# Designing a minibinder for ribosomal protein uL24

The target is large ribosomal subunit protein uL24 from a Nitrospirota bacterium.

Target sequence: MRIKKGDIVIVTAGAEKGKRGKVIEAIPSEGRVLIEKVNIIKRHQRPTQQQRQGGIIEREGKLSASNVQIFCSKCDRAVKMGVKKLKDGKKVRICRKCGDMLDLG

Starting binder sequence: GKYSLEEVFERFKKIAKEEGFEEYARNIAHKIYHLGKRDKKFREYIQKFSEKEMKELLEIGREIWDKHPYASLKAIVKKAFNEVVNR

Backbone model:
């Protein structure tokens, strides 16, 4: 899975299709991600000894990484990702459409 | 003085890091850089922005970014830019 925490992505399928957001958690073992303010689900939280007031909480639900793509600022859209090896041996992710680096720094 | 576009990009990134707008603001800075390469009038204004104007652009842009997850980054930058310039 090439999507990582902090990436800006666009959802490419499902009810959230078209939304842009920041990846707040990547789960490589499941091939899934959490995206800030995307796919908000409601859960009933039962009271605990530390928190006596339960209720309905909202949080980001998991999305399959196959249903998101990296966002390219230059192209202003979801793009396919490539890899480029720099002269110092470091690898950077690039936009396959325009060639710009996706690792902004 | 007037900054090169590369200097403008680095200045926006520095401000973004100081203000805690990391991933959003780096993407905004990158879009500003490329818009400046293609749009002479935008470039001439953005090269002369003060630090205050740069901060305002990023802040206004973040509000639009948060409220409009479908909006293009170009639209966000142009709207925020116009609001700063028209003050």
């Amino acid at each position: 899975m090439r999507i990582k925490k902090g990436d800006i992505v666009i959802v490419t399928a499902g009810a959230e299709k078209g939304k842009r957001g920041k990846v707040i958690e990547a789960i490589p073992s499941e091939g899934r991600v959490l995206i800030e303010k995307v796919n908000i689900i409601k859960r009933h939280q039962r009271p605990t000894q530390q928190q006596r007031q339960g209720g309905i909480i909202e949080r980001e639900g998991k999305l399959s990484a196959s249903n998101v793509q990296i966002f390219c600022s230059k192209c202003d859209r979801a793009v396919k990702m490539g890899v480029k090896k720099l002269k110092d041996g470091k690898k950077v992710r690039i936009c396959r459409k325009c060639g710009d680096m996706l690792d902004l720094g | 003085g007037k900054y090169s576009l590369e200097e403008v990009f680095e200045r926006f990134k520095k401000i973004a890091k100081e203000e805690g707008f990391e991933e959003y603001a780096r993407n905004i800075a990158h879009k500003i850089y490329h818009l400046g390469k293609r749009d002479k009038k935008f470039r001439e204004y953005i090269q002369k922005f003060s630090e205050k104007e740069m901060k305002e652009l990023l802040e206004i842009g973040r509000e639009i970014w948060d409220k409009h997850p479908y909006a293009s980054l170009k639209a966000i930058v142009k709207k925020a830019f116009n609001e700063v310039v028209n003050r």

All structures and binding outcomes here are computed predictions, not measurements.

## Round 1: Arg26 to Glu and Lys74 to Arg

With these swaps in the binder, predicted affinity falls sharply against the reference (the best design so far, here the starting one). Arg26, in helix 2, lies against the target's Leu104 and Gly105, which the shorter, acidic Glu hardly reaches. Binder position 74 keeps its backbone hydrogen bond to target Asp76, but binder His34 loses its bond to target Asp100. Poorer packing at position 26 may contribute, though the swaps are not tested separately.

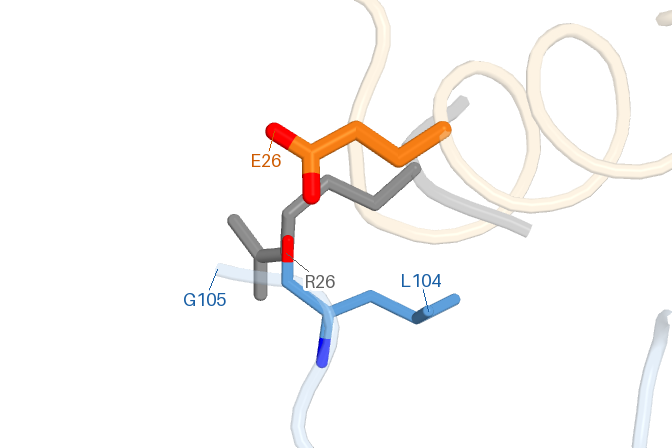
Binder Arg26 to Glu beside target Leu104 and Gly105, with the old side chain gray, the new one orange and target residues blue. These views use one predicted model apiece and draw its polar contacts as dashes; a bond that most other predictions lack is treated as absent in the text.

## Round 2: Leu73 to Ala

Compared with the reference, the Ala73 variant is predicted to bind far more weakly. Binder Leu73, in helix 5, rests on the target's Phe71 and Ser73, and its backbone hydrogen-bonds to target Asp76. With Ala, the binder cannot be placed reliably on the target. A methyl group is probably too small to replace this hydrophobic anchor.

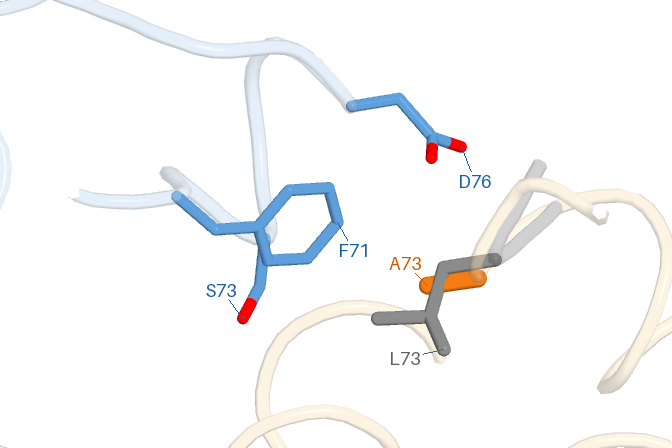
Binder Leu73 to Ala, overlaid on the reference pose, with target Phe71, Ser73 and Asp76.

## Round 3: Asn27 to His and Tyr70 to Arg

For the modelled complex, this pair enhances affinity, and it becomes the reference. In helix 2, Asn27 only grazes the target, whereas the larger His ring settles against target Ile8 and Phe71. In the binder's loop, Arg70 keeps the Tyr's packing on target Gly18 and Lys19 and adds a hydrogen bond to the backbone of target Lys17. Either gain could outweigh the like charge now close to Lys19.

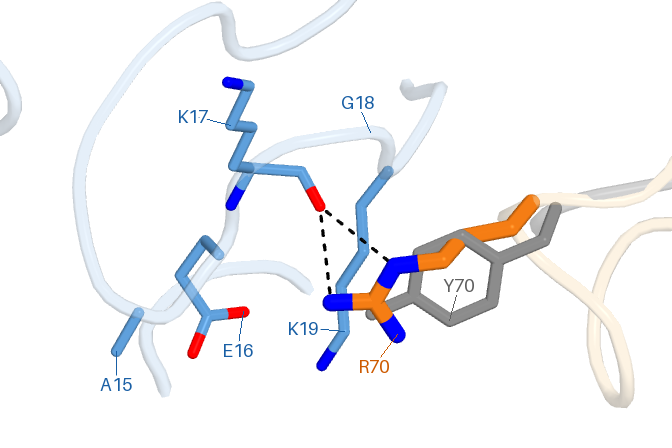
Binder Tyr70 to Arg beside the target stretch from Ala15 to Lys19.

## Round 4: Leu73 to Phe

Status of Leu73 to Phe: predicted affinity is greatly diminished, and the reference stays. Phe makes the same contacts as Leu, but binder His27 leaves target Phe71 and hydrogen-bonds to target Ser73. The rigid ring may crowd the surface that binder positions 27 and 73 share. Given the Ala result, this site seems to need a particular size and shape as well as hydrophobicity.

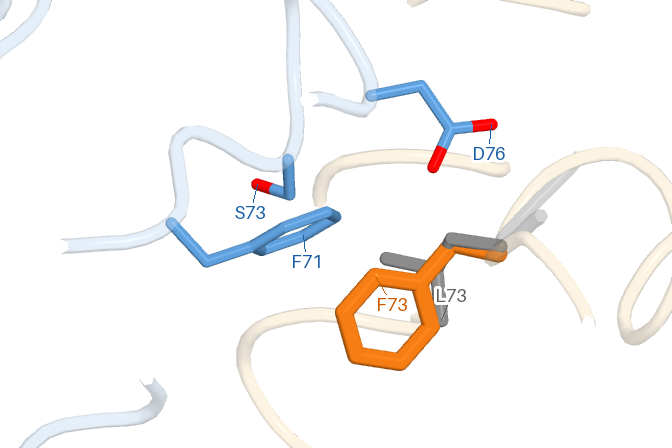
Binder Leu73 to Phe with target Phe71, Ser73 and Asp76.

## Round 5: Glu23 to Tyr and Ile76 to Trp

The thing to know about these swaps is that they greatly weaken the predicted interaction, so both are dropped. At binder position 23, Tyr still packs against target Gly6 and Lys22 but cannot form Glu's salt bridge to that lysine. Trp76, in helix 5, only brushes target Arg20, as Ile did. Binder His30 also leaves target Leu104, and binder His34 loses its bond to target Asp100, suggesting that the added bulk shifts helix 2.

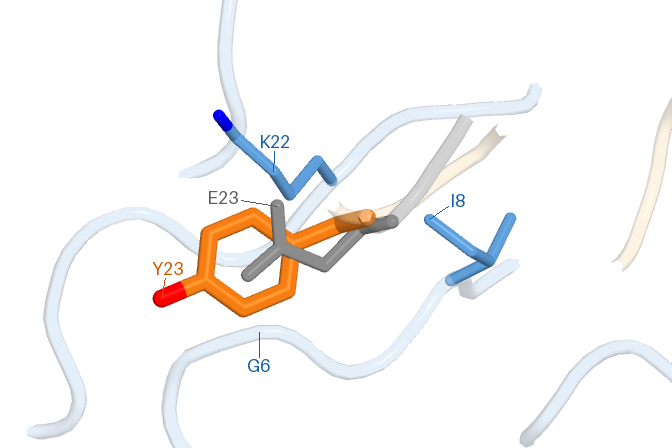
Binder Glu23 to Tyr with target Gly6, Ile8 and Lys22.

## Round 6: Arg26 to Met

With Met26 introduced, the binder's predicted affinity rises, giving a new reference. Met packs against target Leu104 just as Arg did, and binder His30 gains packing on target Asp100. Leu104 probably needs only a long nonpolar chain as a partner, which Met supplies without a charge. That would also fit the shorter Glu slipping away in round 1.

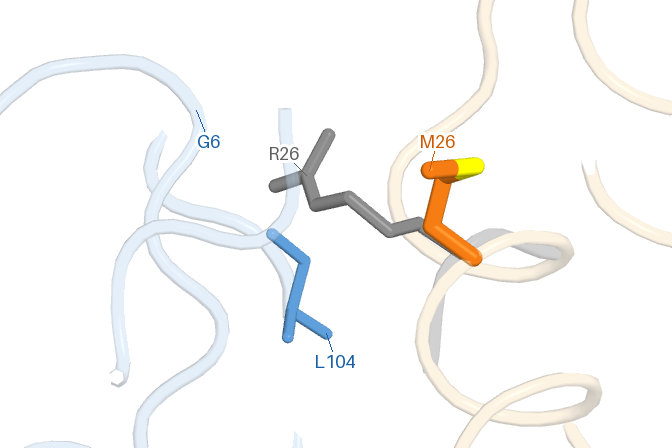
Binder Arg26 to Met with target Gly6 and Leu104.

## Round 7: Ala25 to Lys

Against the reference, the Lys25 variant is predicted to bind more tightly, and it is carried forward. Neither Ala nor Lys makes lasting contact with the target from this helix 2 position. Its neighbour Tyr24, however, now packs against target Ile8 and Gly21 and hydrogen-bonds to the backbone of target Lys22, while a salt bridge from binder Arg62 to target Glu36 disappears. The benefit looks indirect, perhaps through how the helix sits.

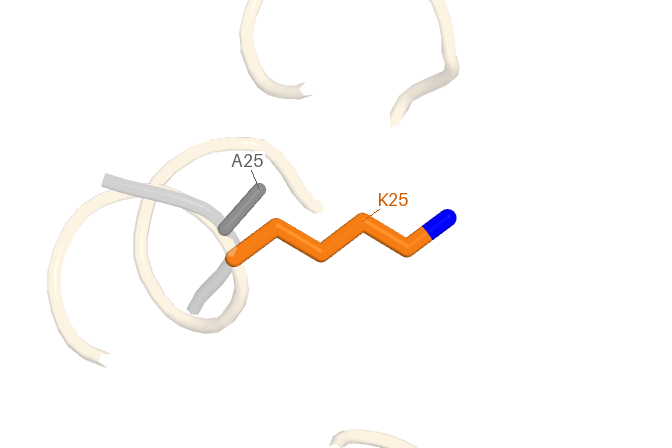
Binder Ala25 to Lys, with no target residue close enough to draw.

## Round 8: Glu23 to Pro and His30 to Arg

For the modelled complex, this pair is about neutral for affinity, so the reference stands. Binder Pro23 packs against target Ile8 and Lys22 but gives up the salt bridge. Binder His30 touches target Ser73 and Leu104 and hydrogen-bonds to Asp100; Arg trades all this for a hydrogen bond to the backbone of target Met101. Either both positions tolerate change or the effects cancel.

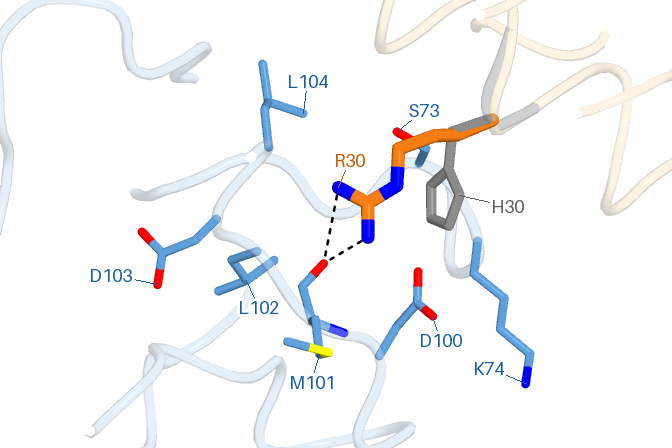
Binder His30 to Arg with target Ser73, Lys74 and the stretch from Asp100 to Leu104.

## Round 9: Glu22 to Thr and Glu83 to Arg

Status of this pair: predicted affinity improves, and the variant becomes the reference. Binder positions 22 (helix 2) and 83 (helix 5) make no steady contact with the target before or after. Binder Arg62 is no longer close to the like charge of target Lys37, which may help, but direct contacts explain neither the gain nor which swap provides it.

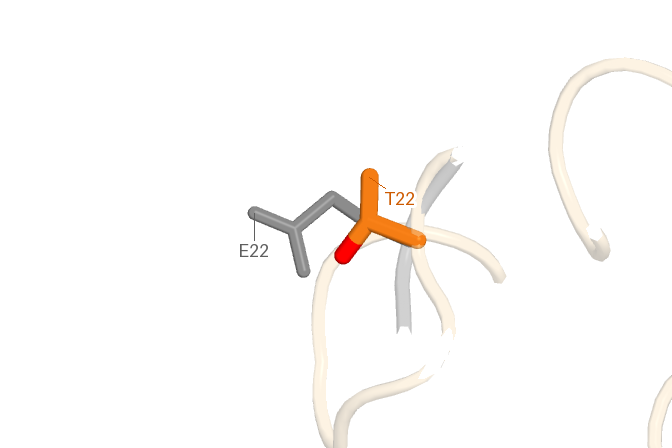
Binder Glu22 to Thr, with no target residue near enough to show.

## Round 10: Glu23 to Pro and Lys31 to Gln

Together, these swaps weaken the predicted interaction, and neither is kept. Binder Pro23 retains its packing but again lacks the salt bridge to target Lys22. Binder Lys31 forms a salt bridge with target Asp76 and hydrogen-bonds to the backbone of target Ser73 and Lys74. Neutral Gln only hydrogen-bonds to Asp76 and the Ser73 backbone. Since Pro23 was tolerated in round 8, losing Lys31 is the likelier cause, though it is not isolated.

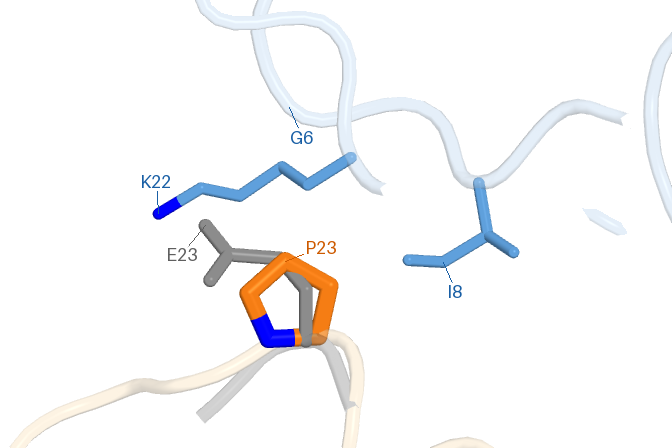
Binder Glu23 to Pro with target Gly6, Ile8 and Lys22.

## Round 11: His27 to Asn and Arg70 to Tyr

With these starting residues restored, predicted affinity falls, so the reference keeps His27 and Arg70. Asn27 touches target Ser73 in place of the hydrophobic Ile8, Phe71 and Leu104. Tyr70 still lies along target Gly18 and Lys19 but lacks Arg's hydrogen bonds to the backbone of target Ala15 and Lys17. This supports the pair from round 3 without separating their contributions.

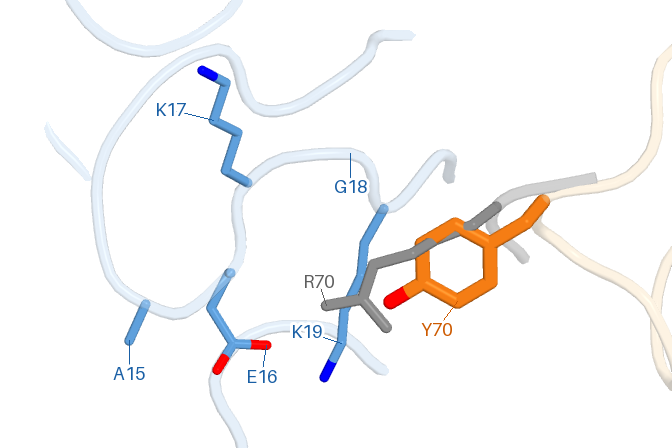
Binder Arg70 to Tyr beside target residues Ala15 to Lys19.

## Round 12: Ser72 to Lys

The Lys72 variant and the reference are predicted to bind about equally well, so Ser stays. From the binder's loop, Ser72 only skims target Arg20 and Asp76. Lys reaches far enough to pack against Asp76 and hydrogen-bond to its backbone. The cost of ordering a flexible side chain may offset those contacts.

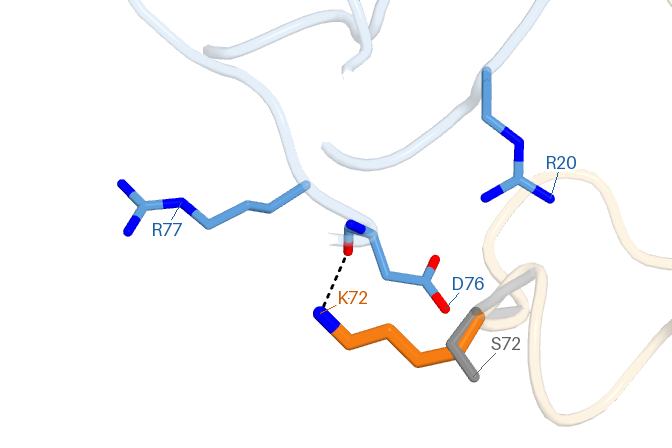
Binder Ser72 to Lys with target Arg20, Asp76 and Arg77.

## Round 13: Ile76 to Ser

For the modelled complex, Ile76 to Ser reduces affinity and is dropped. Binder Ile76 has only a glancing contact with target Arg20, and Ser has no steady one. Nearby, binder Trp65 changes how it bonds to Arg20, and binder Tyr24 loses its packing on target Glu36. Ile may mainly hold the binder's own structure in place, a job that small, polar Ser and perhaps bulky Trp do poorly.

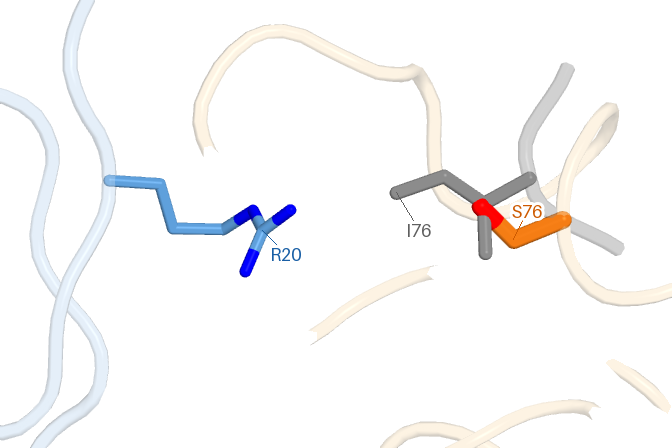
Binder Ile76 to Ser near target Arg20.

## Round 14: Ser72 to Asn

Status of Ser72 to Asn: predicted affinity is about level, and the reference is unchanged. Like Ser, the binder's Asn72 sits at the fringe of target Arg20 and Asp76. Along with the Lys result, this suggests a position that accepts varied polar side chains.

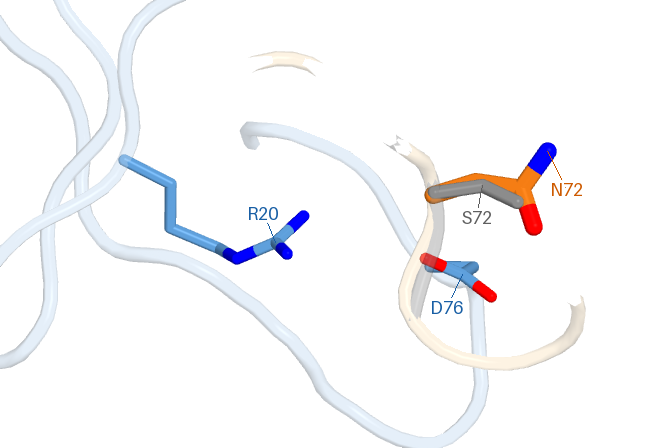
Binder Ser72 to Asn near target Arg20 and Asp76.

## Round 15: Trp65 to Asn and Leu73 to Asn

The thing to know about this pair is that it severely weakens the predicted interaction, and it is discarded. Binder Trp65, in helix 4, covers target Ile8 and Arg20 and hydrogen-bonds to the Arg20 backbone, while binder Leu73 rests on target Phe71. With small, polar Asn at both sites, no dependable binding pose emerges. Losing Leu73 was enough for that in round 2, so the share due to Trp65 is unknown.

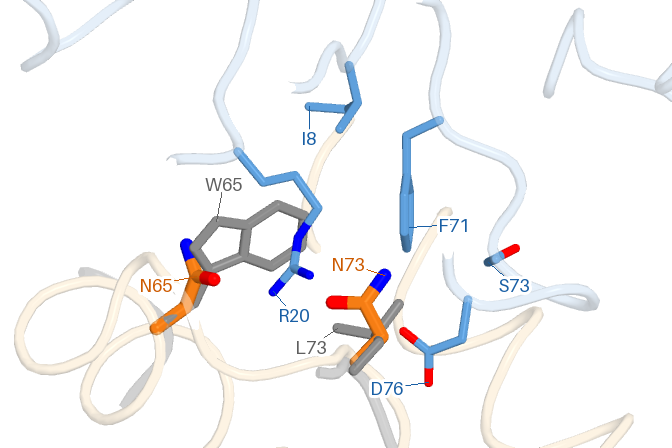
Binder Trp65 to Asn and Leu73 to Asn, overlaid on the reference pose, with target Ile8, Arg20, Phe71, Ser73 and Asp76.

## Round 16: Glu23 to Ala and Ile76 to Glu

With these swaps introduced, predicted affinity drops steeply, and the reference stands. Binder Ala23 loses the salt bridge to target Lys22 and the packing on Gly6. Binder Glu76 gains a salt bridge to target Arg20, but binder Trp65 loses its hydrogen bond to that residue's backbone. A charge in place of Ile76 may disturb the binder's packing more than the new bridge repays, although Ala23 could also contribute.

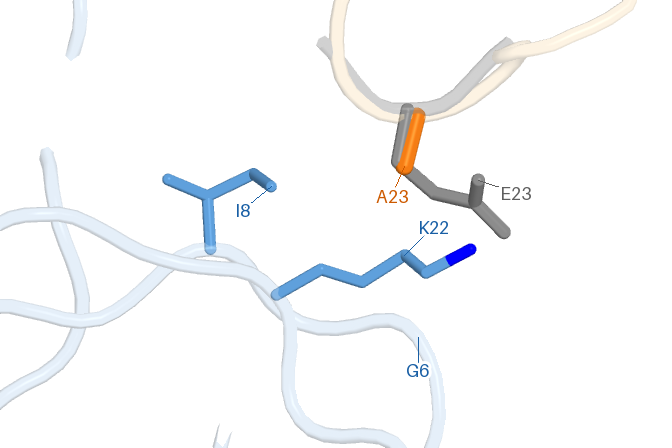
Binder Glu23 to Ala with target Gly6, Ile8 and Lys22.

## The final design

The best design comes from round 9 and is predicted to bind far better than the start, with a confidently modelled interface. It carries Glu22 to Thr, Ala25 to Lys, Arg26 to Met, Asn27 to His, Tyr70 to Arg and Glu83 to Arg.

Final binder sequence: GKYSLEEVFERFKKIAKEEGFTEYKMHIAHKIYHLGKRDKKFREYIQKFSEKEMKELLEIGREIWDKHPRASLKAIVKKAFNRVVNR

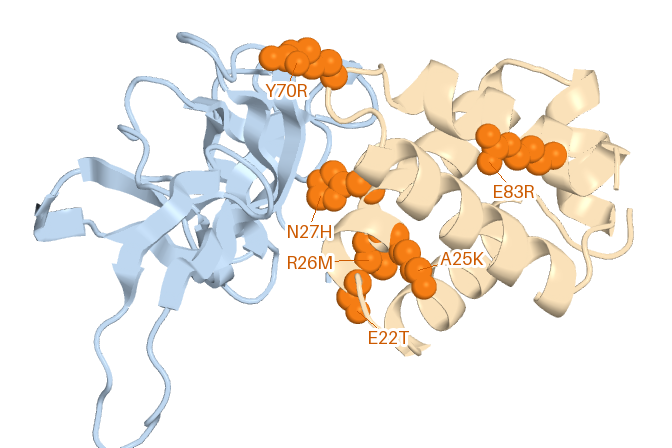
The final complex, with the target pale blue, the binder pale orange and side chains that differ from the start as orange spheres.

## What this target wants

The predictions favor close-fitting cover for the target's Ile8, Phe71 and Leu104. On the binder, that means Leu at 73, a long nonpolar chain such as Met at 26, and probably rings at 24, 27 and 65.

Around that patch, they favor binder Arg70, paired with His27, reaching the backbone of target Ala15 and Lys17, and a positive residue at 31 facing target Asp76. The binder's loop also bonds to target Arg20 through its own backbone. Binder Glu23 complements target Lys22, though that salt bridge may be dispensable, and binder position 72 tolerates Ser, Lys or Asn.

The predictions argue against shrinking or enlarging binder Leu73 and against replacing binder Ile76, even to gain a salt bridge. Little contact does not make a position unimportant: binder Lys25 and the Thr22 and Arg83 pair improve predicted binding without steadily touching the target.